Student: The target is a nucleotidyltransferase from Methylobacterium, possibly just one domain of it, and the starting binder is a nanobody. Where does the binder sit?
Target sequence: METEAAAYCRLFKAALVFTHSREDVEDLWRINAETRRRYDLTEVHVADLVQSVRQHLETLRKREIRGA
Starting nanobody: QVQLQESGGGLVMTGGSLRLSCAVSGRTFSIFLMAWFRQAPGKEREFVSGMLWIAGVSYSADSVKDRFTISRDKTKNTVYLQMNSLKPEDTAVYYCAALGRSRLALDFRAEYFDYWGQGTQVTVSS

Here is the predicted structure of the unmutated complex.
Amino acid sequence: METEAAAYCRLFKAALVFTHSREDVEDLWRINAETRRRYDLTEVHVADLVQSVRQHLETLRKREIRGA
Amino acid sequence: QVQLQESGGGLVMTGGSLRLSCAVSGRTFSIFLMAWFRQAPGKEREFVSGMLWIAGVSYSADSVKDRFTISRDKTKNTVYLQMNSLKPEDTAVYYCAALGRSRLALDFRAEYFDYWGQGTQVTVSS
């Protein structure tokens, strides 16, 4: 059975597909800071989210370079 | 502008099943989250199940996650709530709701949702 914290992390990672620039990603993170606190995320959950954000930012960076 | 219309409510026996539908129209490309909420008499509206509209990833409240499944049909712009093993405490008006993508708020609290249907009554009898 998936915990609420784990479910939230799964949803957050999926929401990254709606972000198309570094600014979008930063907005997603900032806007959802209170929500992350309410779900009592562990350090492991937060590290997993941060890793997903970093990977997505790298994907966006590669797209920008290819389009230049 | 998004318009939502629920259907499929009714009277059902304990242990029974029911599928709710939510017809979604208007600027559907602008939707970030879809969700089902419910409100029993004298209680606050509560989250039941929700999903990211495009990605299809879903989440249900603990009280129903073994029994209720949210899904969608992109070809019909319809969201469903399949409700199984129904109990008297599931009796409520069920609402379909949508959150627009301009805010990117990944939160299933009712006050964040911009668009609401009129609701459909589900009554579960002994």

Tutor: On a mostly helical face of the target, with M1 and E2 in a nearby loop. Its middle is greasy: L11, A14, A15, F18, L28 and I31. Around that lie polar and charged residues, among them E4, R10, N32, T35 and R38. The nanobody covers the greasy part with F32 from CDR1, L52, I54 and V57 from CDR2, and L104 and L106 from CDR3, while D107 pairs with R38. Residues are numbered straight along each chain, not by an antibody scheme. Nobody has measured binding here; structures and outcomes alike are computed.

Student: The first design joins Y59A/L104F/Y112F. In CDR2, Y59 hydrogen-bonds to target E4 and packs against A7 and L11. In CDR3, L104 rests on L28 and its backbone hydrogen-bonds to N32, while Y112 only grazes E34. Does this variant lose affinity for the target?

Tutor: No, predicted affinity is about the same, so the starting design remains the incumbent. A59 keeps only L11, F104 spreads over F18, T19, D24 and L28 with the N32 bond intact, and F112 touches nothing steadily. Perhaps the larger aromatic at 104 offsets what Y59 gave up, but the mutations aren't separated.

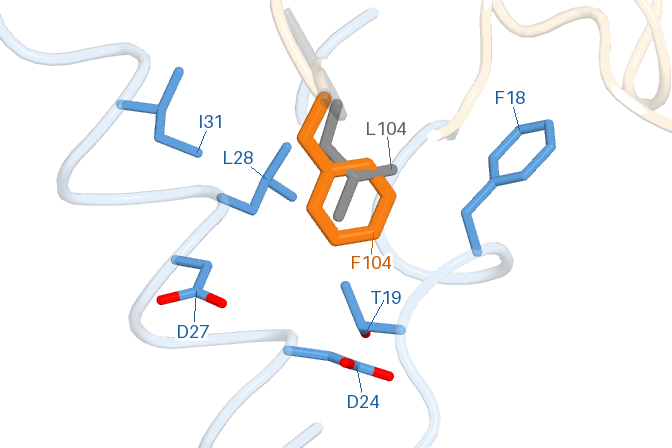
L104F, with the old side chain in gray, the new one in orange and target residues F18, T19, D24, D27, L28 and I31 in blue. These views use one predicted model apiece and draw its polar contacts as dashes; the text follows the consensus of the predictions, so the two can differ.

Student: Next is I54S/L99P/A105L, on the starting design. I54 in CDR2 packs on target F18, L99 in CDR3 has no steady contact, and A105 in CDR3 just brushes I31 and N32. Could these mutations give the binder a tighter hold?

Tutor: Yes, a tighter hold is predicted, and this design becomes the incumbent. S54 stays on F18, P99 still touches nothing steadily, and L105 now packs on I31. Nearby, L106 gains A15 and L104 gains D27, though F32 and R101 lose F18. A likely contributor is the larger greasy side chain at 105 meeting a greasy isoleucine, but the trio arrives together, so none earns sole credit.

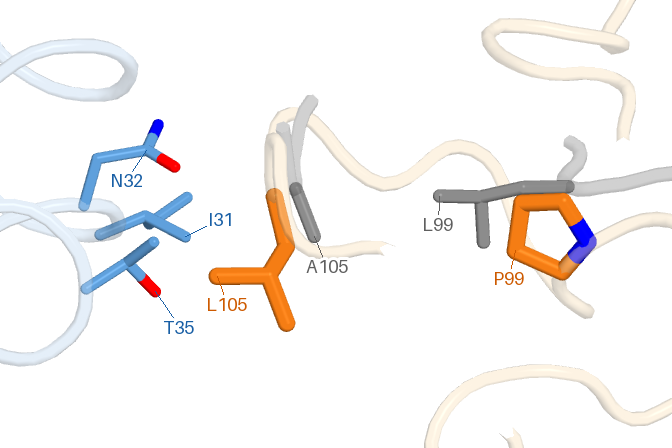
A105L and L99P, shown with target residues I31, N32 and T35.

Student: On that incumbent, take S54T/Y59K/L105E. S54 packs on F18, Y59 bonds to E4 and packs on A7, and L105 sits on I31. Is this variant a weaker or stronger partner?

Tutor: Much weaker, by prediction; the incumbent stays. T54 keeps F18, but K59 has no steady contact. E105 forms a salt bridge with target R38 and leaves I31. The whole pose shifts, and V57 loses L11 and A14. The new salt bridge apparently doesn't repay the greasy contact lost, though the mutations can't be told apart.

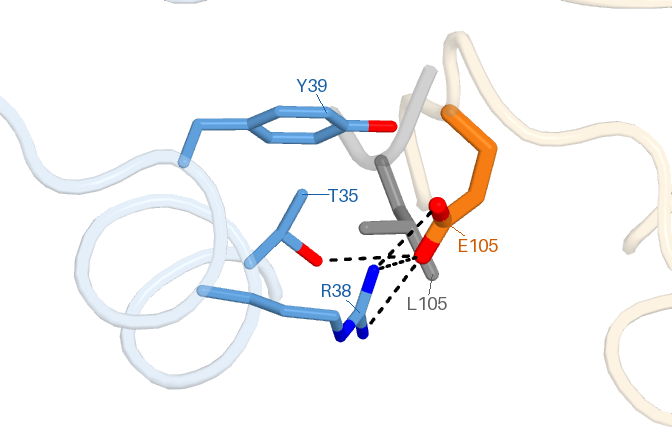
L105E near target residues T35, R38 and Y39, with the old binder laid onto the new pose.

Student: Now L105A alone, which trims the side chain packed on I31. What is the direction of any change in binding?

Tutor: Downward: binding is predicted to deteriorate, plainly but not drastically, and the incumbent holds. A105 only skims I31 and N32, and V57 loses L11. As a single mutation, it suggests that leucine's extra greasy bulk is useful here.

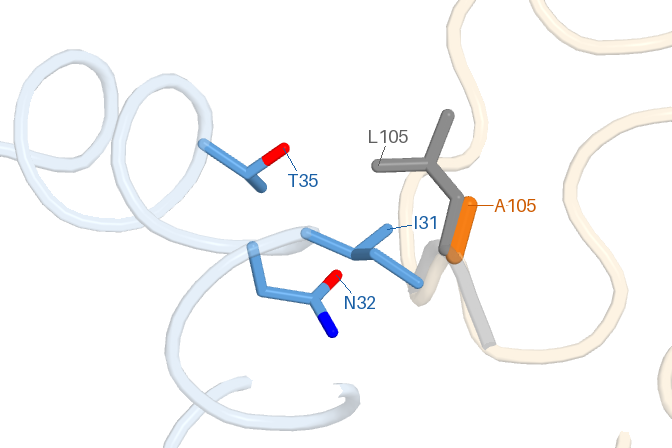
L105A beside target residues I31, N32 and T35.

Student: L52A is also a single mutation. L52, in CDR2, packs on L11, A14 and A15. How does predicted affinity change?

Tutor: It falls steeply, and the incumbent stays. The model no longer places the complex with any confidence, so there are no new contacts to read. Alanine is probably too small to fill the greasy space that leucine occupies.

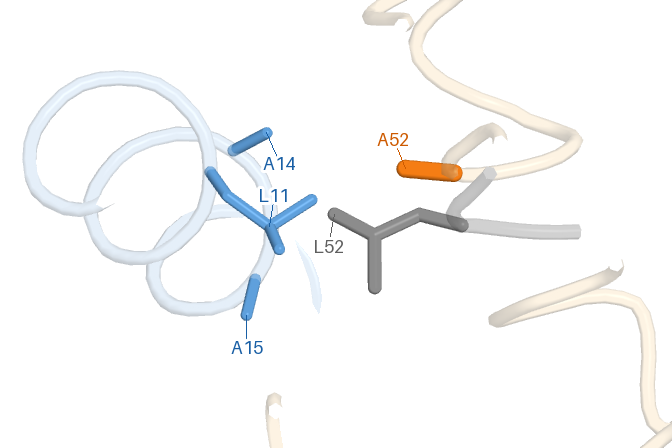
L52A at target residues L11, A14 and A15.

Student: The next design is S54G/L104F/F108R. S54 packs on F18; L104 covers D27 and L28, with its backbone bonded to N32; and F108, in CDR3, packs on L11. Does it lose affinity?

Tutor: Yes, some affinity is lost in the prediction, and the incumbent is kept. G54 hardly reaches F18. F104 adds T19 and D24 and keeps its N32 bond. R108 swaps L11 for a salt bridge with E4 and packing on Y39, while Y59 loses both E4 and A7. The charge gained may not cover the greasy contact given up, but which mutation does the harm is unresolved.

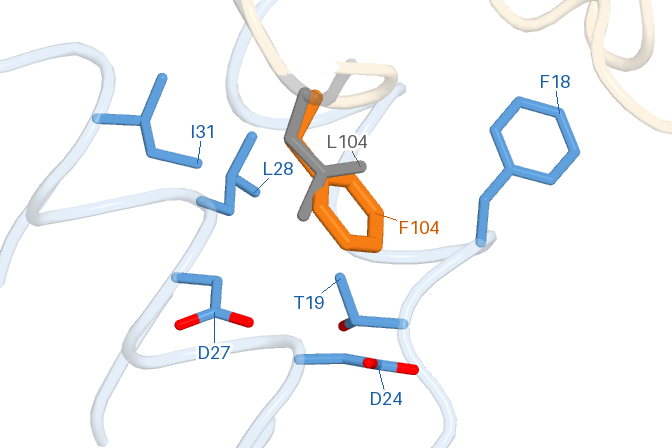
L104F among target residues F18, T19, D24, D27, L28 and I31.

Student: Back to 105, with L105R replacing the leucine on I31. Could that tighten the hold?

Tutor: No, the predicted hold stays similar, so the incumbent is unchanged. R105 still packs on I31 and its side chain hydrogen-bonds to I31's backbone. F32 gains F18, while L104 loses D27. Arginine's long chain can plausibly keep the greasy contact while its charged end finds a polar partner.

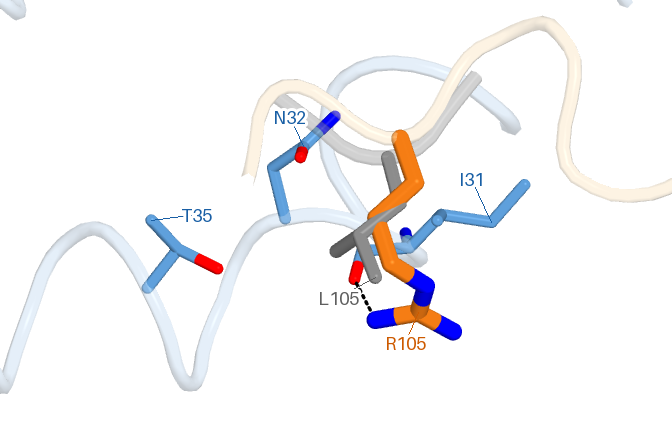
L105R with target residues I31, N32 and T35.

Student: F32P moves to CDR1, where F32 packs on A15. Weaker or stronger?

Tutor: Far weaker, the model suggests, and the incumbent stays. P32 makes no steady contact, and L104 loses D27. Proline lacks the broad aromatic ring that F32 lays on this surface, and its rigid backbone may also disturb the loop.

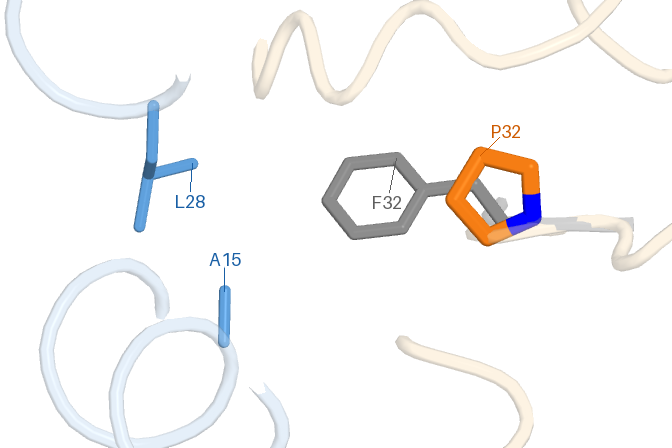
F32P near target residues A15 and L28.

Student: What about L106A? In CDR3, L106 packs on L11, F12, A15 and N32, and its backbone bonds to N32. Which way does binding go?

Tutor: Sharply downward in the prediction; the incumbent stands. The complex can't be placed reliably, so the new contacts are unknown. Losing most of a greasy side chain amid L11, F12 and A15 is the likely cause.

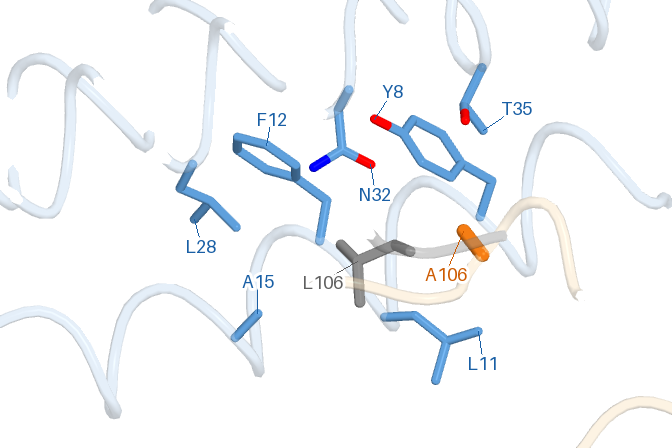
L106A around target residues Y8, L11, F12, A15, L28, N32 and T35.

Student: The same mutation returns in S58R/L106A/R109D. S58's backbone bonds to R10, and R109 packs on R38 despite their like charges. What happens to predicted affinity?

Tutor: It drops heavily, and the incumbent remains. Again no trustworthy placement emerges. L106A is predicted to be very damaging alone, so it may account for much of this; the effects of S58R and R109D stay hidden.

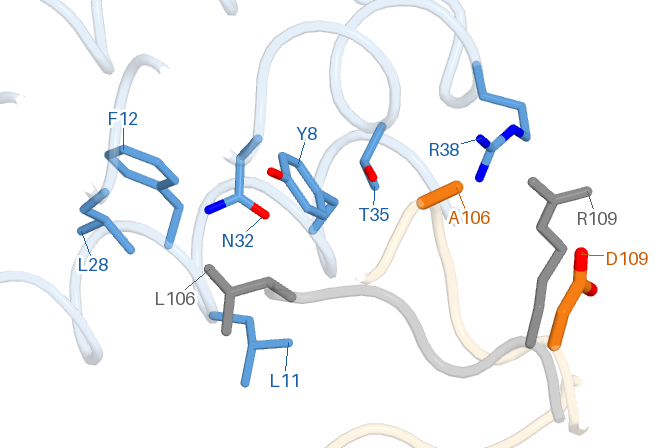
L106A and R109D near target residues Y8, L11, F12, L28, N32, T35 and R38, with the variant laid onto the earlier design's pose.

Student: Then L105N/D107E/R109W. L105 packs on I31, D107 hydrogen-bonds to T35 and forms a salt bridge with R38, and R109 lies against R38. Is affinity lost?

Tutor: Yes, a great deal, according to the prediction, and the incumbent is retained. The model finds no dependable pose. N105 is polar where leucine met isoleucine, and E107 keeps the charge but is longer than aspartate. Either could hurt, as could W109; the trio doesn't say which.

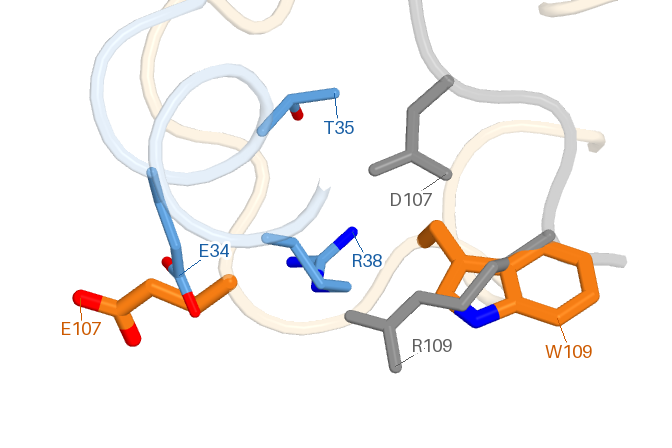
R109W and D107E by target residues E34, T35 and R38, with the variant laid onto the earlier design's pose.

Student: S54V/L105Q/L106T touches the residues on F18, on I31, and in the L11, F12 and A15 patch. Could it hold tighter?

Tutor: No, a far looser hold is predicted, and the incumbent stays. The placement is unreliable once more. T106 is smaller and more polar than leucine in a greasy setting, which is a reasonable suspect, but V54 and Q105 change too.

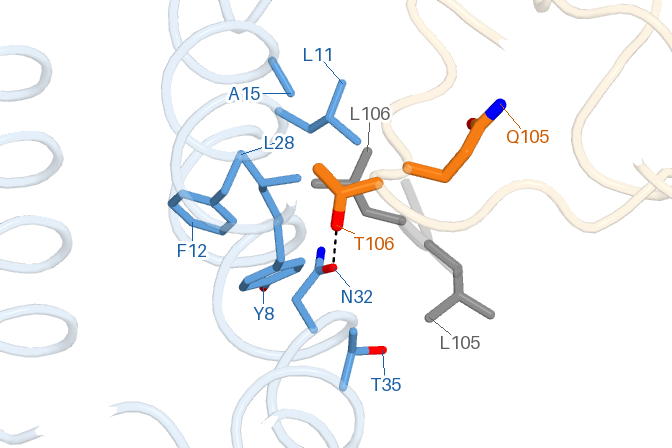
L106T and L105Q near target residues Y8, L11, F12, A15, L28, N32 and T35.

Student: L105F keeps position 105 greasy but makes it aromatic, again starting from a leucine on I31. Weaker or stronger partner?

Tutor: Weaker, it appears from the prediction, though not drastically; the incumbent holds. F105 still packs on I31, and F32 even gains F18, while L104 loses D27. These contacts don't clearly explain the drop. Greasiness alone evidently isn't enough at 105.

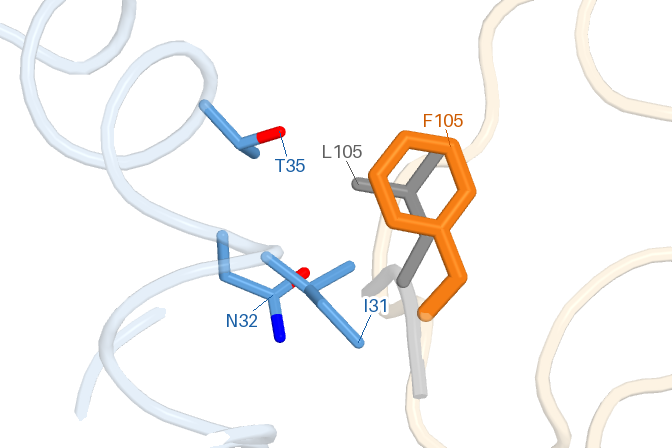
L105F against target residues I31, N32 and T35.

Student: V57A shrinks a CDR2 side chain that packs on L11 and A14. Which direction does binding take?

Tutor: Upward: binding is predicted to improve, and this design becomes the incumbent. A57 merely grazes A14, while F32 and L52 both gain F18. L52 gives up L11, and L106 gives up A15 and N32. The smaller side chain may let its neighbors settle differently, but the contacts alone don't settle why it wins.

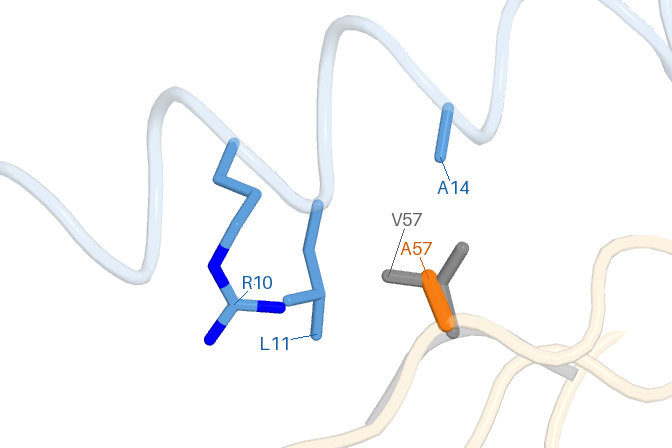
V57A beside target residues R10, L11 and A14.

Student: On the new incumbent, S58N/L105P/R109F. S58's backbone bonds to R10, L105 packs on I31 and N32, and R109 lies on R38. How does predicted affinity respond?

Tutor: It falls a long way, and the incumbent is unchanged. No pose can be trusted. Proline's rigidity at 105 could upset the loop, but with N58 and F109 present, that is only a possibility.

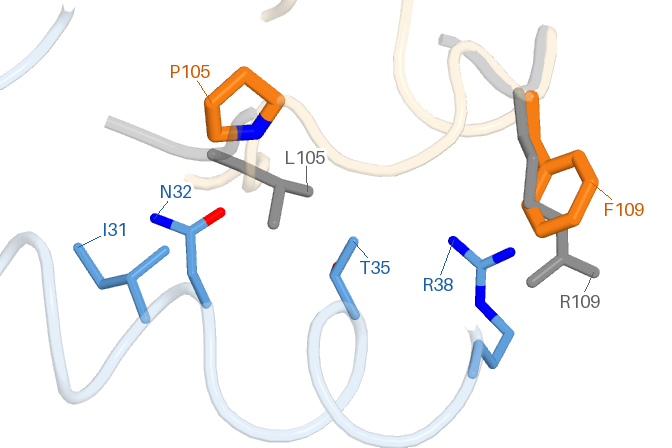
L105P and R109F near target residues I31, N32, T35 and R38, with the variant laid onto the earlier design's pose.

Student: And L106R? L106 now packs on Y8, L11 and F12, with its backbone bonded to N32. Does the variant lose affinity?

Tutor: Yes, severely, by prediction, so the incumbent stays. The model can't settle on a pose. A charged side chain is probably a poor match for that greasy pocket.

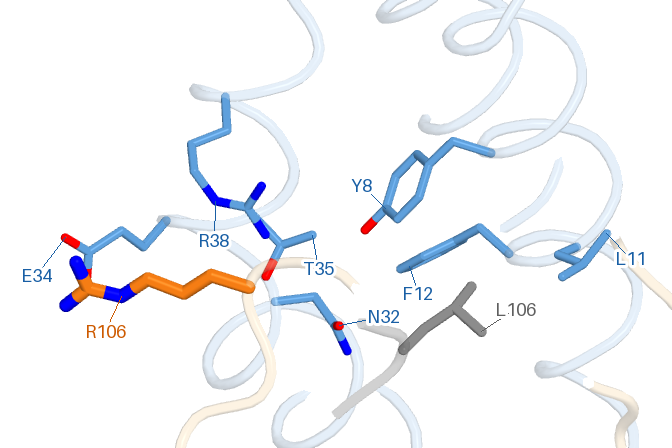
L106R near target residues Y8, L11, F12, N32, E34, T35 and R38, with the variant laid onto the earlier design's pose.

Student: So which design finishes best, and what separates it from the start?

Tutor: The one carrying I54S/V57A/L99P/A105L. It is predicted to bind far better than the start, with moderate confidence in its interface.
Final nanobody: QVQLQESGGGLVMTGGSLRLSCAVSGRTFSIFLMAWFRQAPGKEREFVSGMLWSAGASYSADSVKDRFTISRDKTKNTVYLQMNSLKPEDTAVYYCAAPGRSRLLLDFRAEYFDYWGQGTQVTVSS

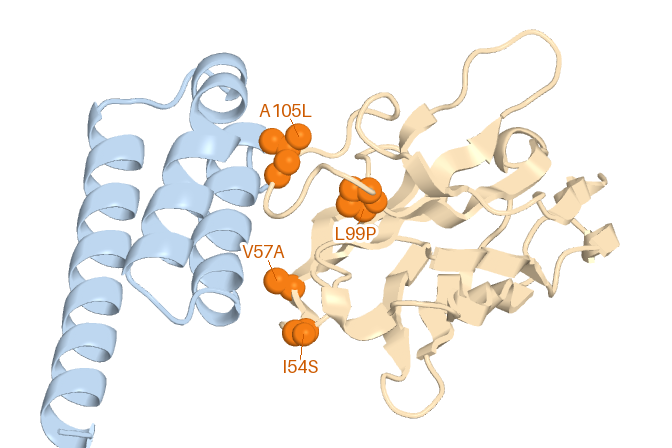
The whole final complex, target in pale blue and binder in pale orange, with the side chains that differ from the start as orange spheres.

Student: What does this target want from a binder?

Tutor: The predictions favor greasy side chains at the core. Keep leucine at 106, facing Y8, L11 and F12: alanine and arginine each fail there alone. Keep leucine at 52, against A14, A15 and F18, and phenylalanine at 32, on A15 and F18; alanine and proline, respectively, are predicted to be very costly.

At 105, leucine suits I31. Arginine matches it, whereas alanine and phenylalanine are weaker. Glutamate, asparagine, glutamine and proline appear only in failing combinations, so they are doubtful rather than ruled out. At 57, small alanine beats valine, a reminder that more contact isn't always better.

At the rim, D107 offers a negative charge to R38 and a hydrogen bond to T35, and is worth keeping, though its only replacement came in company. The backbones of S58, L104 and L106 also bond to the target, so loop shape probably matters. Serine at 54 belongs to the winning set, but its own share is unknown, as is that of proline at 99. Phenylalanine at 104 gains contacts yet never brings a predicted improvement in its combinations. Above all, avoid shrinking or charging the leucine at 106.